User: A lone serine sits among the charged side chains of this site on an HTH CENPB-type domain-containing protein from Dothideomycetes.

Target: MSPLELALDELKSLEPGEKFNFTATANKYGCDRSTLSKRFRGVQRSREEKHENQRHLNNQQEKSLLQYIDDLCKRGLPPTHHMLQNFAKEICRHPVGKHWPGRFLKRHNYSIFSK

Starting antibody Fv: VH: EVQLQQSGAELVKPGASVKLSCTASGFSIFDYSMHWVKQRPEQGLEWIGRIYLFEDDLKYDPKFQGKATITADTSSNTAYLQLSSLTSEDTAVYYCARGKRLAYWGQGTTLTVSS VL: DIVLTQSQKFMSTSVGDRVSVTCKASQNVYFRLAWYQQKPGQSPKALIYSAFTRHSGVPDRFTGSGSGTDFTLTISNVQSEDLAEYFCQQRNSSIYTFGGGTKLEIK

Structure prediction before any mutation:
């Protein structure tokens, strides 16, 4: 593996909330700091995009959630996207991204008014 | 807030199969590699394998190929270890751990294989 | 397979001493070597990653050194709570391996 790939691998293996230093890491492996920084920020964006696009719920769970949303809408209580994130979180037991509700609704061709 | 809660102790007969679970809280198992480690009495730690859904990566130590099956379910945020054709050599404590650095560990599940 | 050898299975020391645990890899693992502590009856605890970097909350008296094939975990000013087994582990290969462990006893 190249010095840059070794440095990038170290940064990719950090746990959330752990401190890191691009300069120190680049010096440790003998690679360019600005290149490392750009590559790692690219990894962070790609990871965030991939997580946001993941379904998180199986087909039955999505069908059940959609029925619940439809019932709320018929009662005049349309859930916000933030509420949809929370509903999904309770079903799959981990957070979902802020764009997941939009993808979920689009996936099922469902329209709500949230605001 | 990161927690790995493993399933309870198991007492099983030789020849059976068992499925151990590791439920994560505070993060998505999609984003982090999830590892299984075996520890027999008076033995060291043995890495069994990992599943890393973000990279679509599933890997086993050859010693456990055919013995162990690692799966994960993002909707329940749970990783699983299935052990087949159990023998007394499978009697051990089994740990799940999160991340490339194995920074967070579950409490362990004791498996006893006895006639 | 990358074999990690911890040549000393048992070590005995006294509070306040300095002790070194060694780990030898069968092939180059660069800096991808970690150290774990396991106290009796507990899960393993991560101490050191990337050969010399401490995990959060790990006291400064734990230091890692080495690269390539020869690695050392040094515990300075040993405390009674350092009674544990210590394992090295490599992540250079897609297949992780652990050293056999070194049990540290405190007089």
């Amino acid at each position: 593996m190249s010095p840059l790939e070794l440095a990038l691998d170290e940064l990719k293996s950090l746990e959330p909330g752990e401190k890191f230093n691009f300069t120190a890491t680049a010096n440790k492996y003998g690679c360019d700091r600005s290149t490392l920084s750009k590559r790692f920020r690219g990894v962070q964006r790609s990871r965030e995009e991939k997580h946001e696009n993941q379904r998180h719920l199986n087909n039955q769970q999505e069908k059940s959630l959609l029925q619940y949303i439809d019932d709320l809408c018929k009662r005049g209580l349309p859930p916000t996207h933030h509420m949809l994130q929370n509903f999904a979180k309770e079903i799959c037991r981990h957070p979902v991204g802020k764009h997941w509700p939009g993808r979920f609704l689009k996936r099922h061709n469902y329209s709500i008014f949230s605001k | 807030e990161v927690q790995l809660q493993q399933s309870g102790a198991e007492l099983v007969k030789p020849g059976a199969s068992v499925k151990l679970s590791c439920t994560a809280s505070g993060f998505s198992i999609f984003d982090y590699s999830m590892h299984w480690v075996k520890q027999r009495p008076e033995q060291g730690l043995e890495w069994i394998g990992r599943i890393y859904l973000f990279e679509d990566d599933l890997k086993y130590d050859p010693k456990f190929q055919g013995k162990a099956t690692i799966t994960a379910d993002t909707s329940s945020n749970t990783a699983y270890l299935q052990l087949s054709s159990l023998t007394s050599e499978d009697t051990a404590v089994y740990y799940c751990a999160r991340g490339k650095r194995l920074a967070y560990w579950g409490q362990g599940t004791t498996l006893t294989v006895s006639s | 397979d990358i074999v990690l050898t911890q040549s000393q299975k048992f070590m005995s020391t006294s509070v306040g001493d300095r002790v070194s645990v060694t780990c030898k890899a069968s092939q180059n693992v660069y800096f991808r070597l970690a150290w774990y502590q396991q106290k009796p009856g507990q899960s393993p605890k991560a101490l050191i990653y990337s050969a010399f970097t401490r995990h959060s909350g790990v006291p400064d008296r734990f230091t890692g050194s080495g690269s390539g094939t020869d690695f050392t975990l040094t515990i300075s000013n040993v405390q009674s709570e350092d009674l544990a087994e210590y394992f090295c582990q490599q992540r250079n290969s897609s297949i992780y391996t652990f050293g056999g462990g070194t049990k540290l006893e405190i007089k």

How should I read the mutants?

Advisor: Every structure and binding effect here is computed, and none is measured. H: and L: mark the antibody's heavy and light chains, numbered sequentially; unprefixed residues are the target's. Each mutant is compared with the working design, the best so far.

User: What does H:D31E + L:Y30V do?

Advisor: Predicted affinity holds steady, so the starting design stays. In CDR-H1, the longer glutamate hydrogen-bonds to H51, which aspartate only grazed. The CDR-L1 valine loses a faint touch on L6, and H:Y52 loses its hydrogen bond to R47.

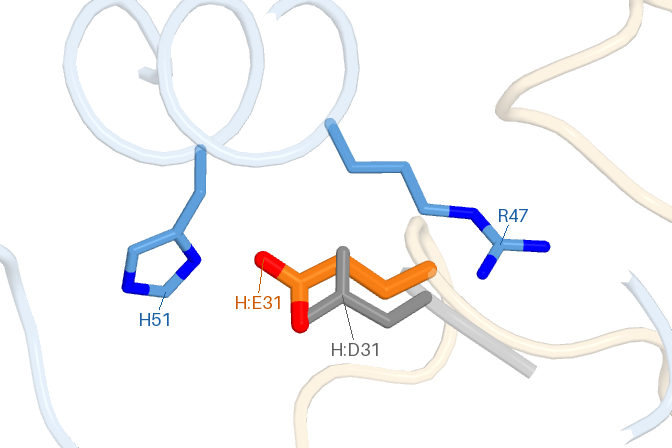
H:D31E near R47 and H51, with old side chains gray, new ones orange and target residues blue. The close-ups each come from a single predicted structure, whose polar contacts are dashed; the text follows the consensus of the predictions, so the two can differ.

User: And H:F30Y + L:R32L?

Advisor: The calculation has no preference. The CDR-H1 tyrosine adds hydrogen bonds to H51 and Q54, while the CDR-L1 leucine gives up arginine's salt bridge to D9. Gain and loss may cancel.

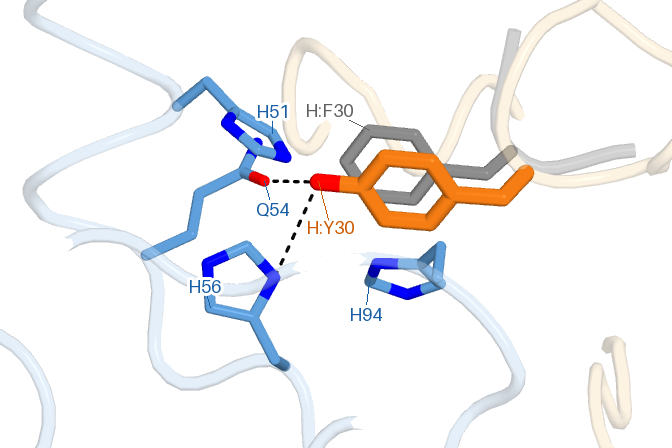
H:F30Y near H51, Q54 and H94, with the old binder overlaid on the new pose.

User: H:Y104N, in CDR-H3?

Advisor: It performs comparably in silico. The ring lay against E15 and asparagine makes no lasting contact, so that packing seems dispensable.

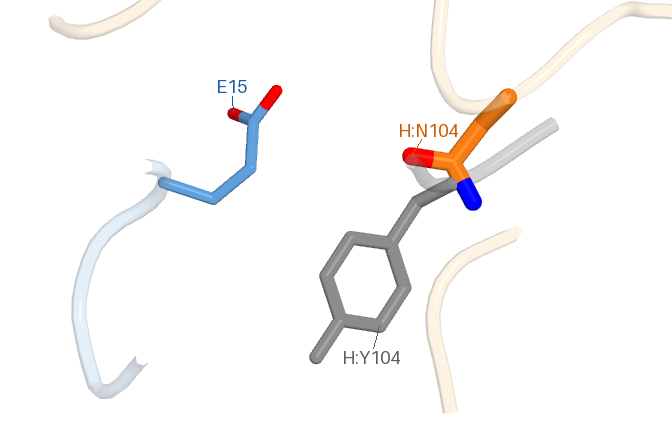
H:Y104N beside E15.

User: H:F30M + H:A103K + L:R32H?

Advisor: Predicted affinity is about unchanged. The CDR-H3 lysine pairs with E18, but methionine loses the packing on K50 and Q54, and histidine loses the D9 salt bridge. The pose also shifts, blurring individual effects.

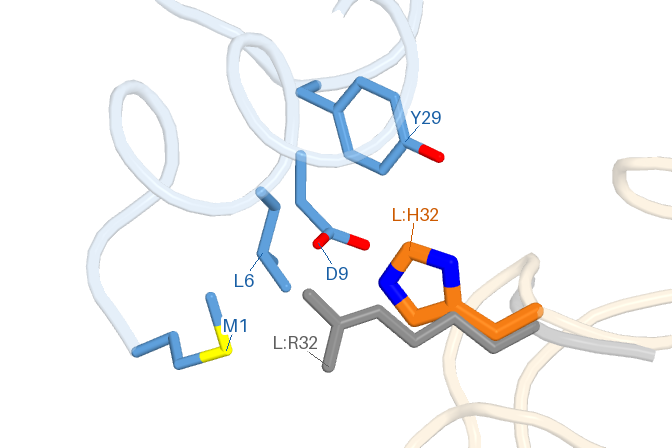
L:R32H near M1, L6 and D9.

User: L:F31W + L:Y49S + L:F52Y?

Advisor: This mutant is neither favored nor disfavored. The CDR-L1 tryptophan keeps K28 but loses Y29, the framework serine drops a marginal L14 contact, and the CDR-L2 tyrosine only skims K28.

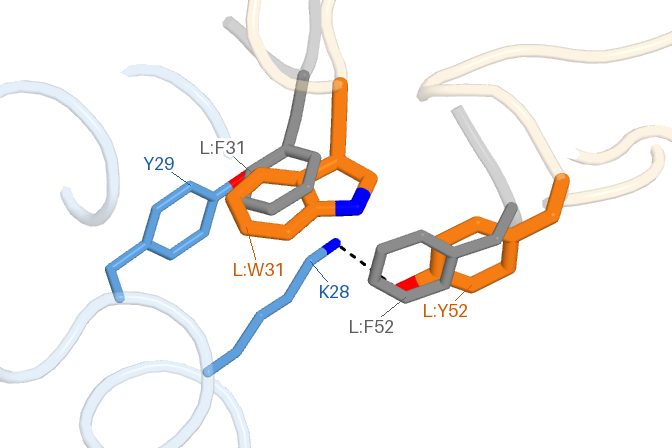
L:F31W and L:F52Y beside K28 and Y29.

User: What about H:R98N?

Advisor: Predicted affinity barely moves. CDR-H3 loses a salt bridge to E15, while H:F27 settles against P16 and H:Y32 against E15, perhaps compensating.

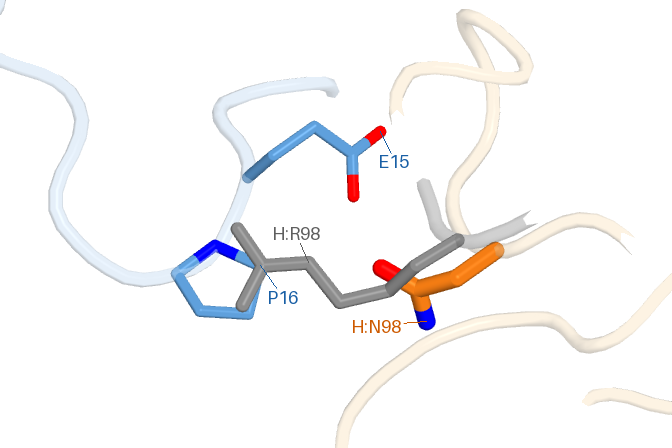
H:R98N near E15 and P16.

User: H:F27I + H:Y52F?

Advisor: Another tie in silico. Either CDR-H1 residue merely brushes H94. In CDR-H2, removing the hydroxyl ends the hydrogen bond to R47, apparently at little cost. The starting design remains the working design.

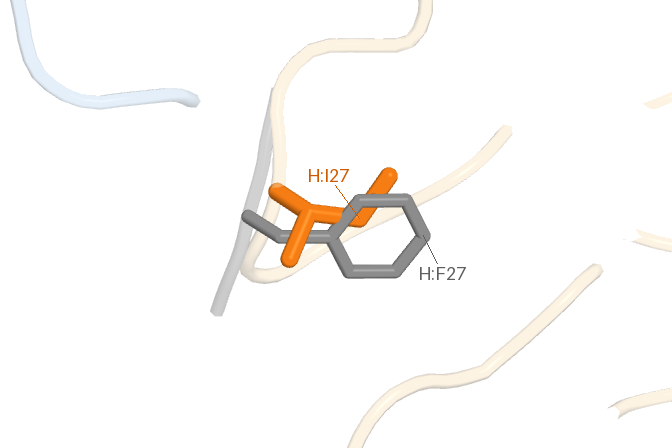
H:F27I, with no target residue close enough to draw.

User: H:A103K + L:Y30H + L:F31L?

Advisor: This mutant outperforms in silico and becomes the working design. Lysine keeps alanine's contact with E15 and adds a salt bridge to E18, suiting this acidic loop. Histidine rests on L6, which tyrosine hardly reached, and leucine preserves the packing on K28 and Y29. No replacement can take sole credit; the same lysine appeared earlier in a tie.

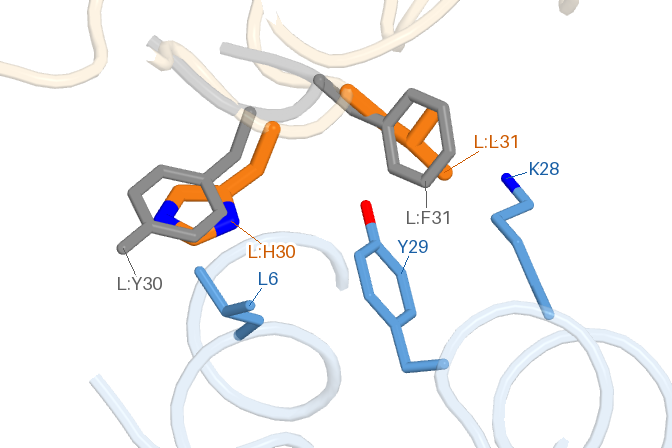
L:F31L and L:Y30H near L6, K28 and Y29.

User: L:H55Y, in CDR-L2?

Advisor: Predicted affinity increases, and the tyrosine is carried forward. The contacts don't explain why: both residues only graze E18, and H:R101 and L:Y49 lose their packing on L14.

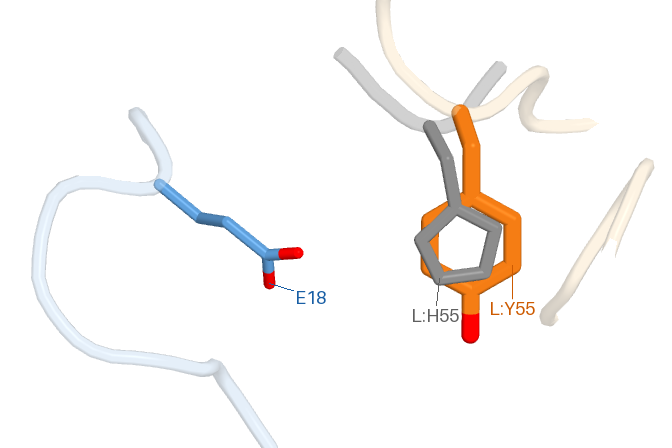
L:H55Y beside E18.

User: H:F30T + H:Y32F?

Advisor: The calculation finds little difference, so neither is kept. Threonine largely gives up the packing on Q54, while phenylalanine covers P16 as tyrosine did, suggesting that this CDR-H1 contact needs no hydroxyl.

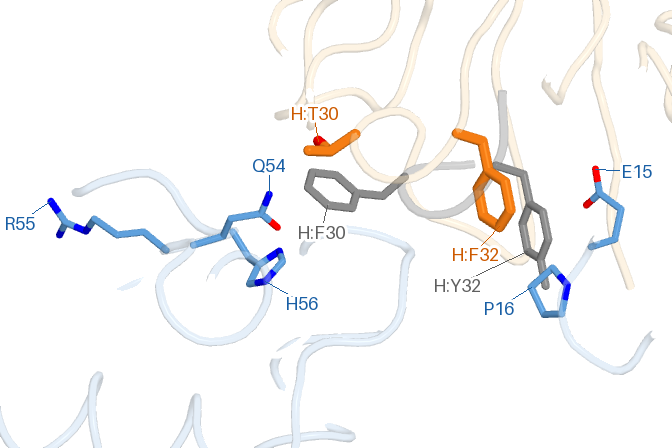
H:Y32F and H:F30T near E15, P16 and Q54.

User: H:Y52I?

Advisor: It underperforms in silico and is dropped. Isoleucine loses contact with R47, and hydrogen bonds from H:R101 to S13 and L:S50 to E10 also go. Since phenylalanine was tolerated here, the aromatic ring probably matters more than the hydroxyl.

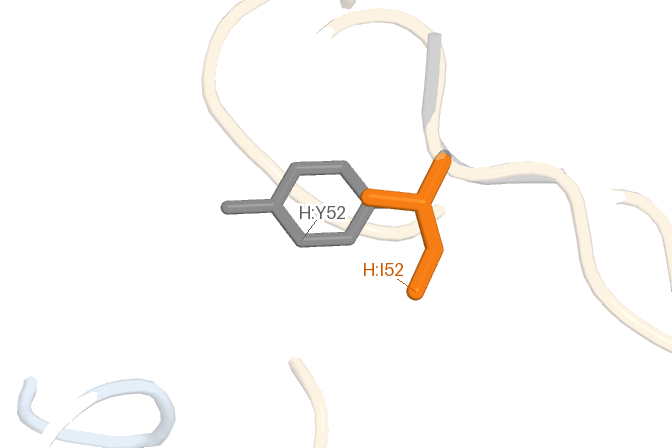
H:Y52I, with the old binder overlaid on the new pose and no target residue close enough to draw.

User: H:D31I + L:S50T?

Advisor: The calculation strongly disfavors it, and it is discarded. Previously H:D31 made a backbone hydrogen bond with R47, and L:S50, in CDR-L2, bonded to E10. The mutant has no reliable pose, so its contacts are unknown. Isoleucine may suit the polar surroundings poorly, or threonine's methyl may crowd E10; either could be responsible.

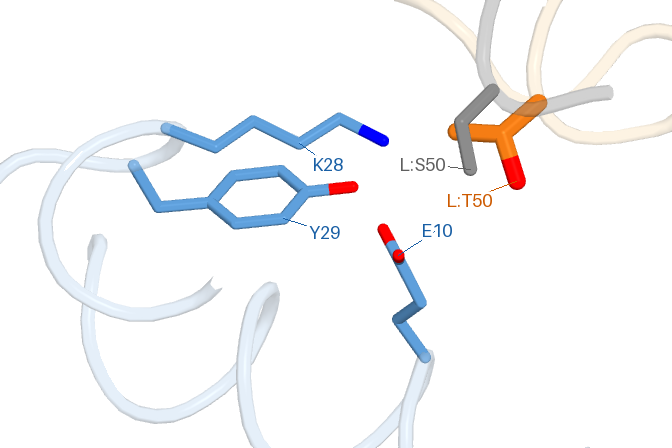
L:S50T near E10, K28 and Y29.

User: H:R101K + L:H30Y?

Advisor: Predicted affinity decreases, so the working design stands. In CDR-H3, lysine keeps the E18 salt bridge but loses arginine's hydrogen bonds to the side chain and backbone of S13. Tyrosine lies on M1 instead of L6, and the pose shifts, costing CDR-H2 contacts with R47 and K50. Arginine's extra hydrogen-bond donors plausibly matter, though the two replacements aren't separated.

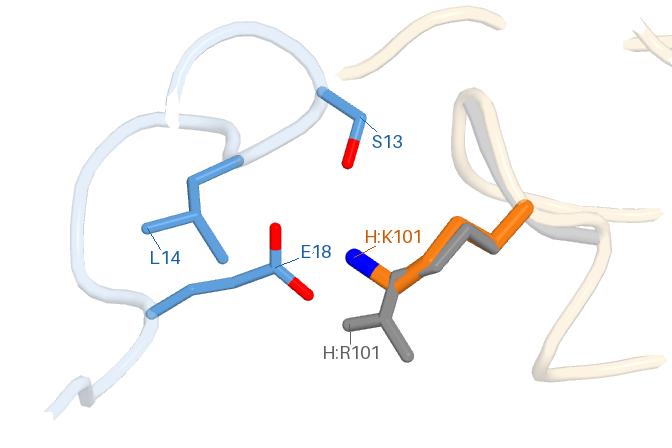
H:R101K near S13, L14 and E18, with the old binder overlaid on the new pose.

User: H:S33P + L:T53D?

Advisor: The calculation favors this mutant, which becomes the working design. In CDR-L2, aspartate forms a salt bridge with K28, which threonine scarcely reached, despite the like charge of nearby E10. Neither serine nor proline holds a target contact, though proline might stiffen CDR-H1. Either replacement could contribute.

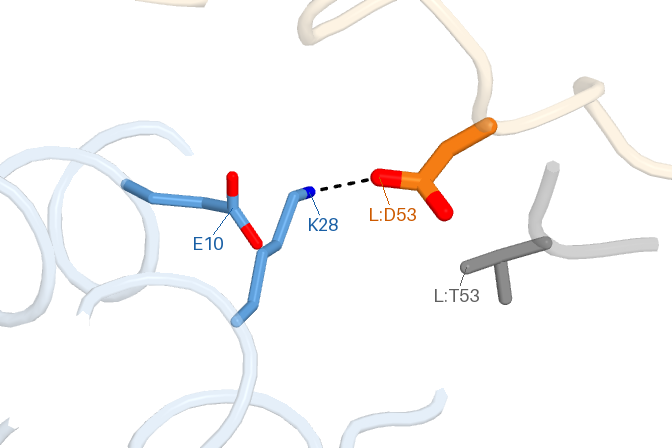
L:T53D near E10 and K28.

User: L:R32N?

Advisor: Predicted affinity stays level, and arginine is retained. Asparagine loses the D9 salt bridge, and L:R91 its hydrogen bond to S13. Together with the leucine and histidine mutants, this suggests the charge here is optional, perhaps because L:R91, in CDR-L3, also pairs with D9.

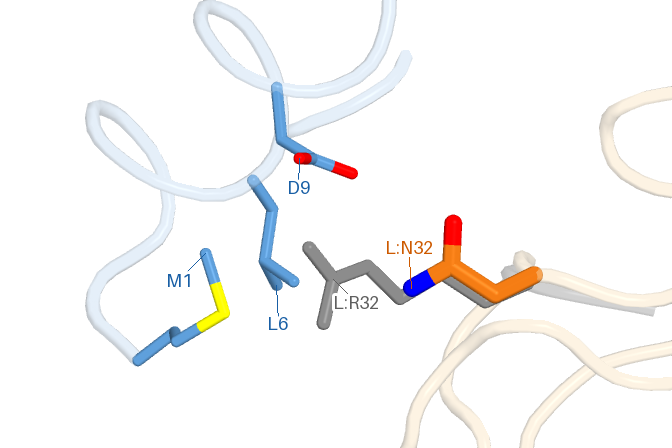
L:R32N near M1, L6 and D9.

User: Which design is best overall?

Advisor: The one carrying H:S33P + H:A103K + L:Y30H + L:F31L + L:T53D + L:H55Y. It far outperforms the start in silico, with moderate confidence in the predicted interface.

Final design: VH: EVQLQQSGAELVKPGASVKLSCTASGFSIFDYPMHWVKQRPEQGLEWIGRIYLFEDDLKYDPKFQGKATITADTSSNTAYLQLSSLTSEDTAVYYCARGKRLKYWGQGTTLTVSS VL: DIVLTQSQKFMSTSVGDRVSVTCKASQNVHLRLAWYQQKPGQSPKALIYSAFDRYSGVPDRFTGSGSGTDFTLTISNVQSEDLAEYFCQQRNSSIYTFGGGTKLEIK

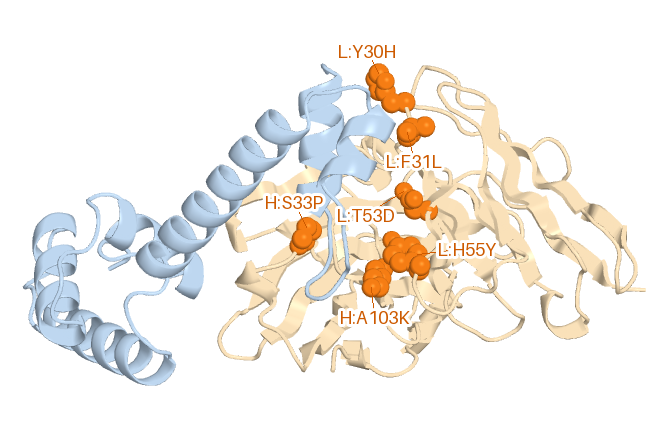
The final complex, target pale blue and binder pale orange, with changed side chains as orange spheres.

User: What does this target want from a binder?

Advisor: The predictions favor positive side chains facing its acidic stretch: H:R101 gripping S13 and E18, H:K103 beside E15 and E18, and L:R91 at D9. They also favor an aromatic ring at H:52 near R47, and tyrosine at L:55 for unclear reasons. The best design meets K28 with L:D53 and L:L31, L6 with L:H30, and K50 with H:F54 and H:E55, although none of these was tested alone.

H:30, H:98, H:104 and L:32 appear tolerant. Avoid isoleucine at H:52, the combination H:R101K + L:H30Y, and especially H:D31I + L:S50T. The predictions favor keeping those last two positions polar, with serine facing E10.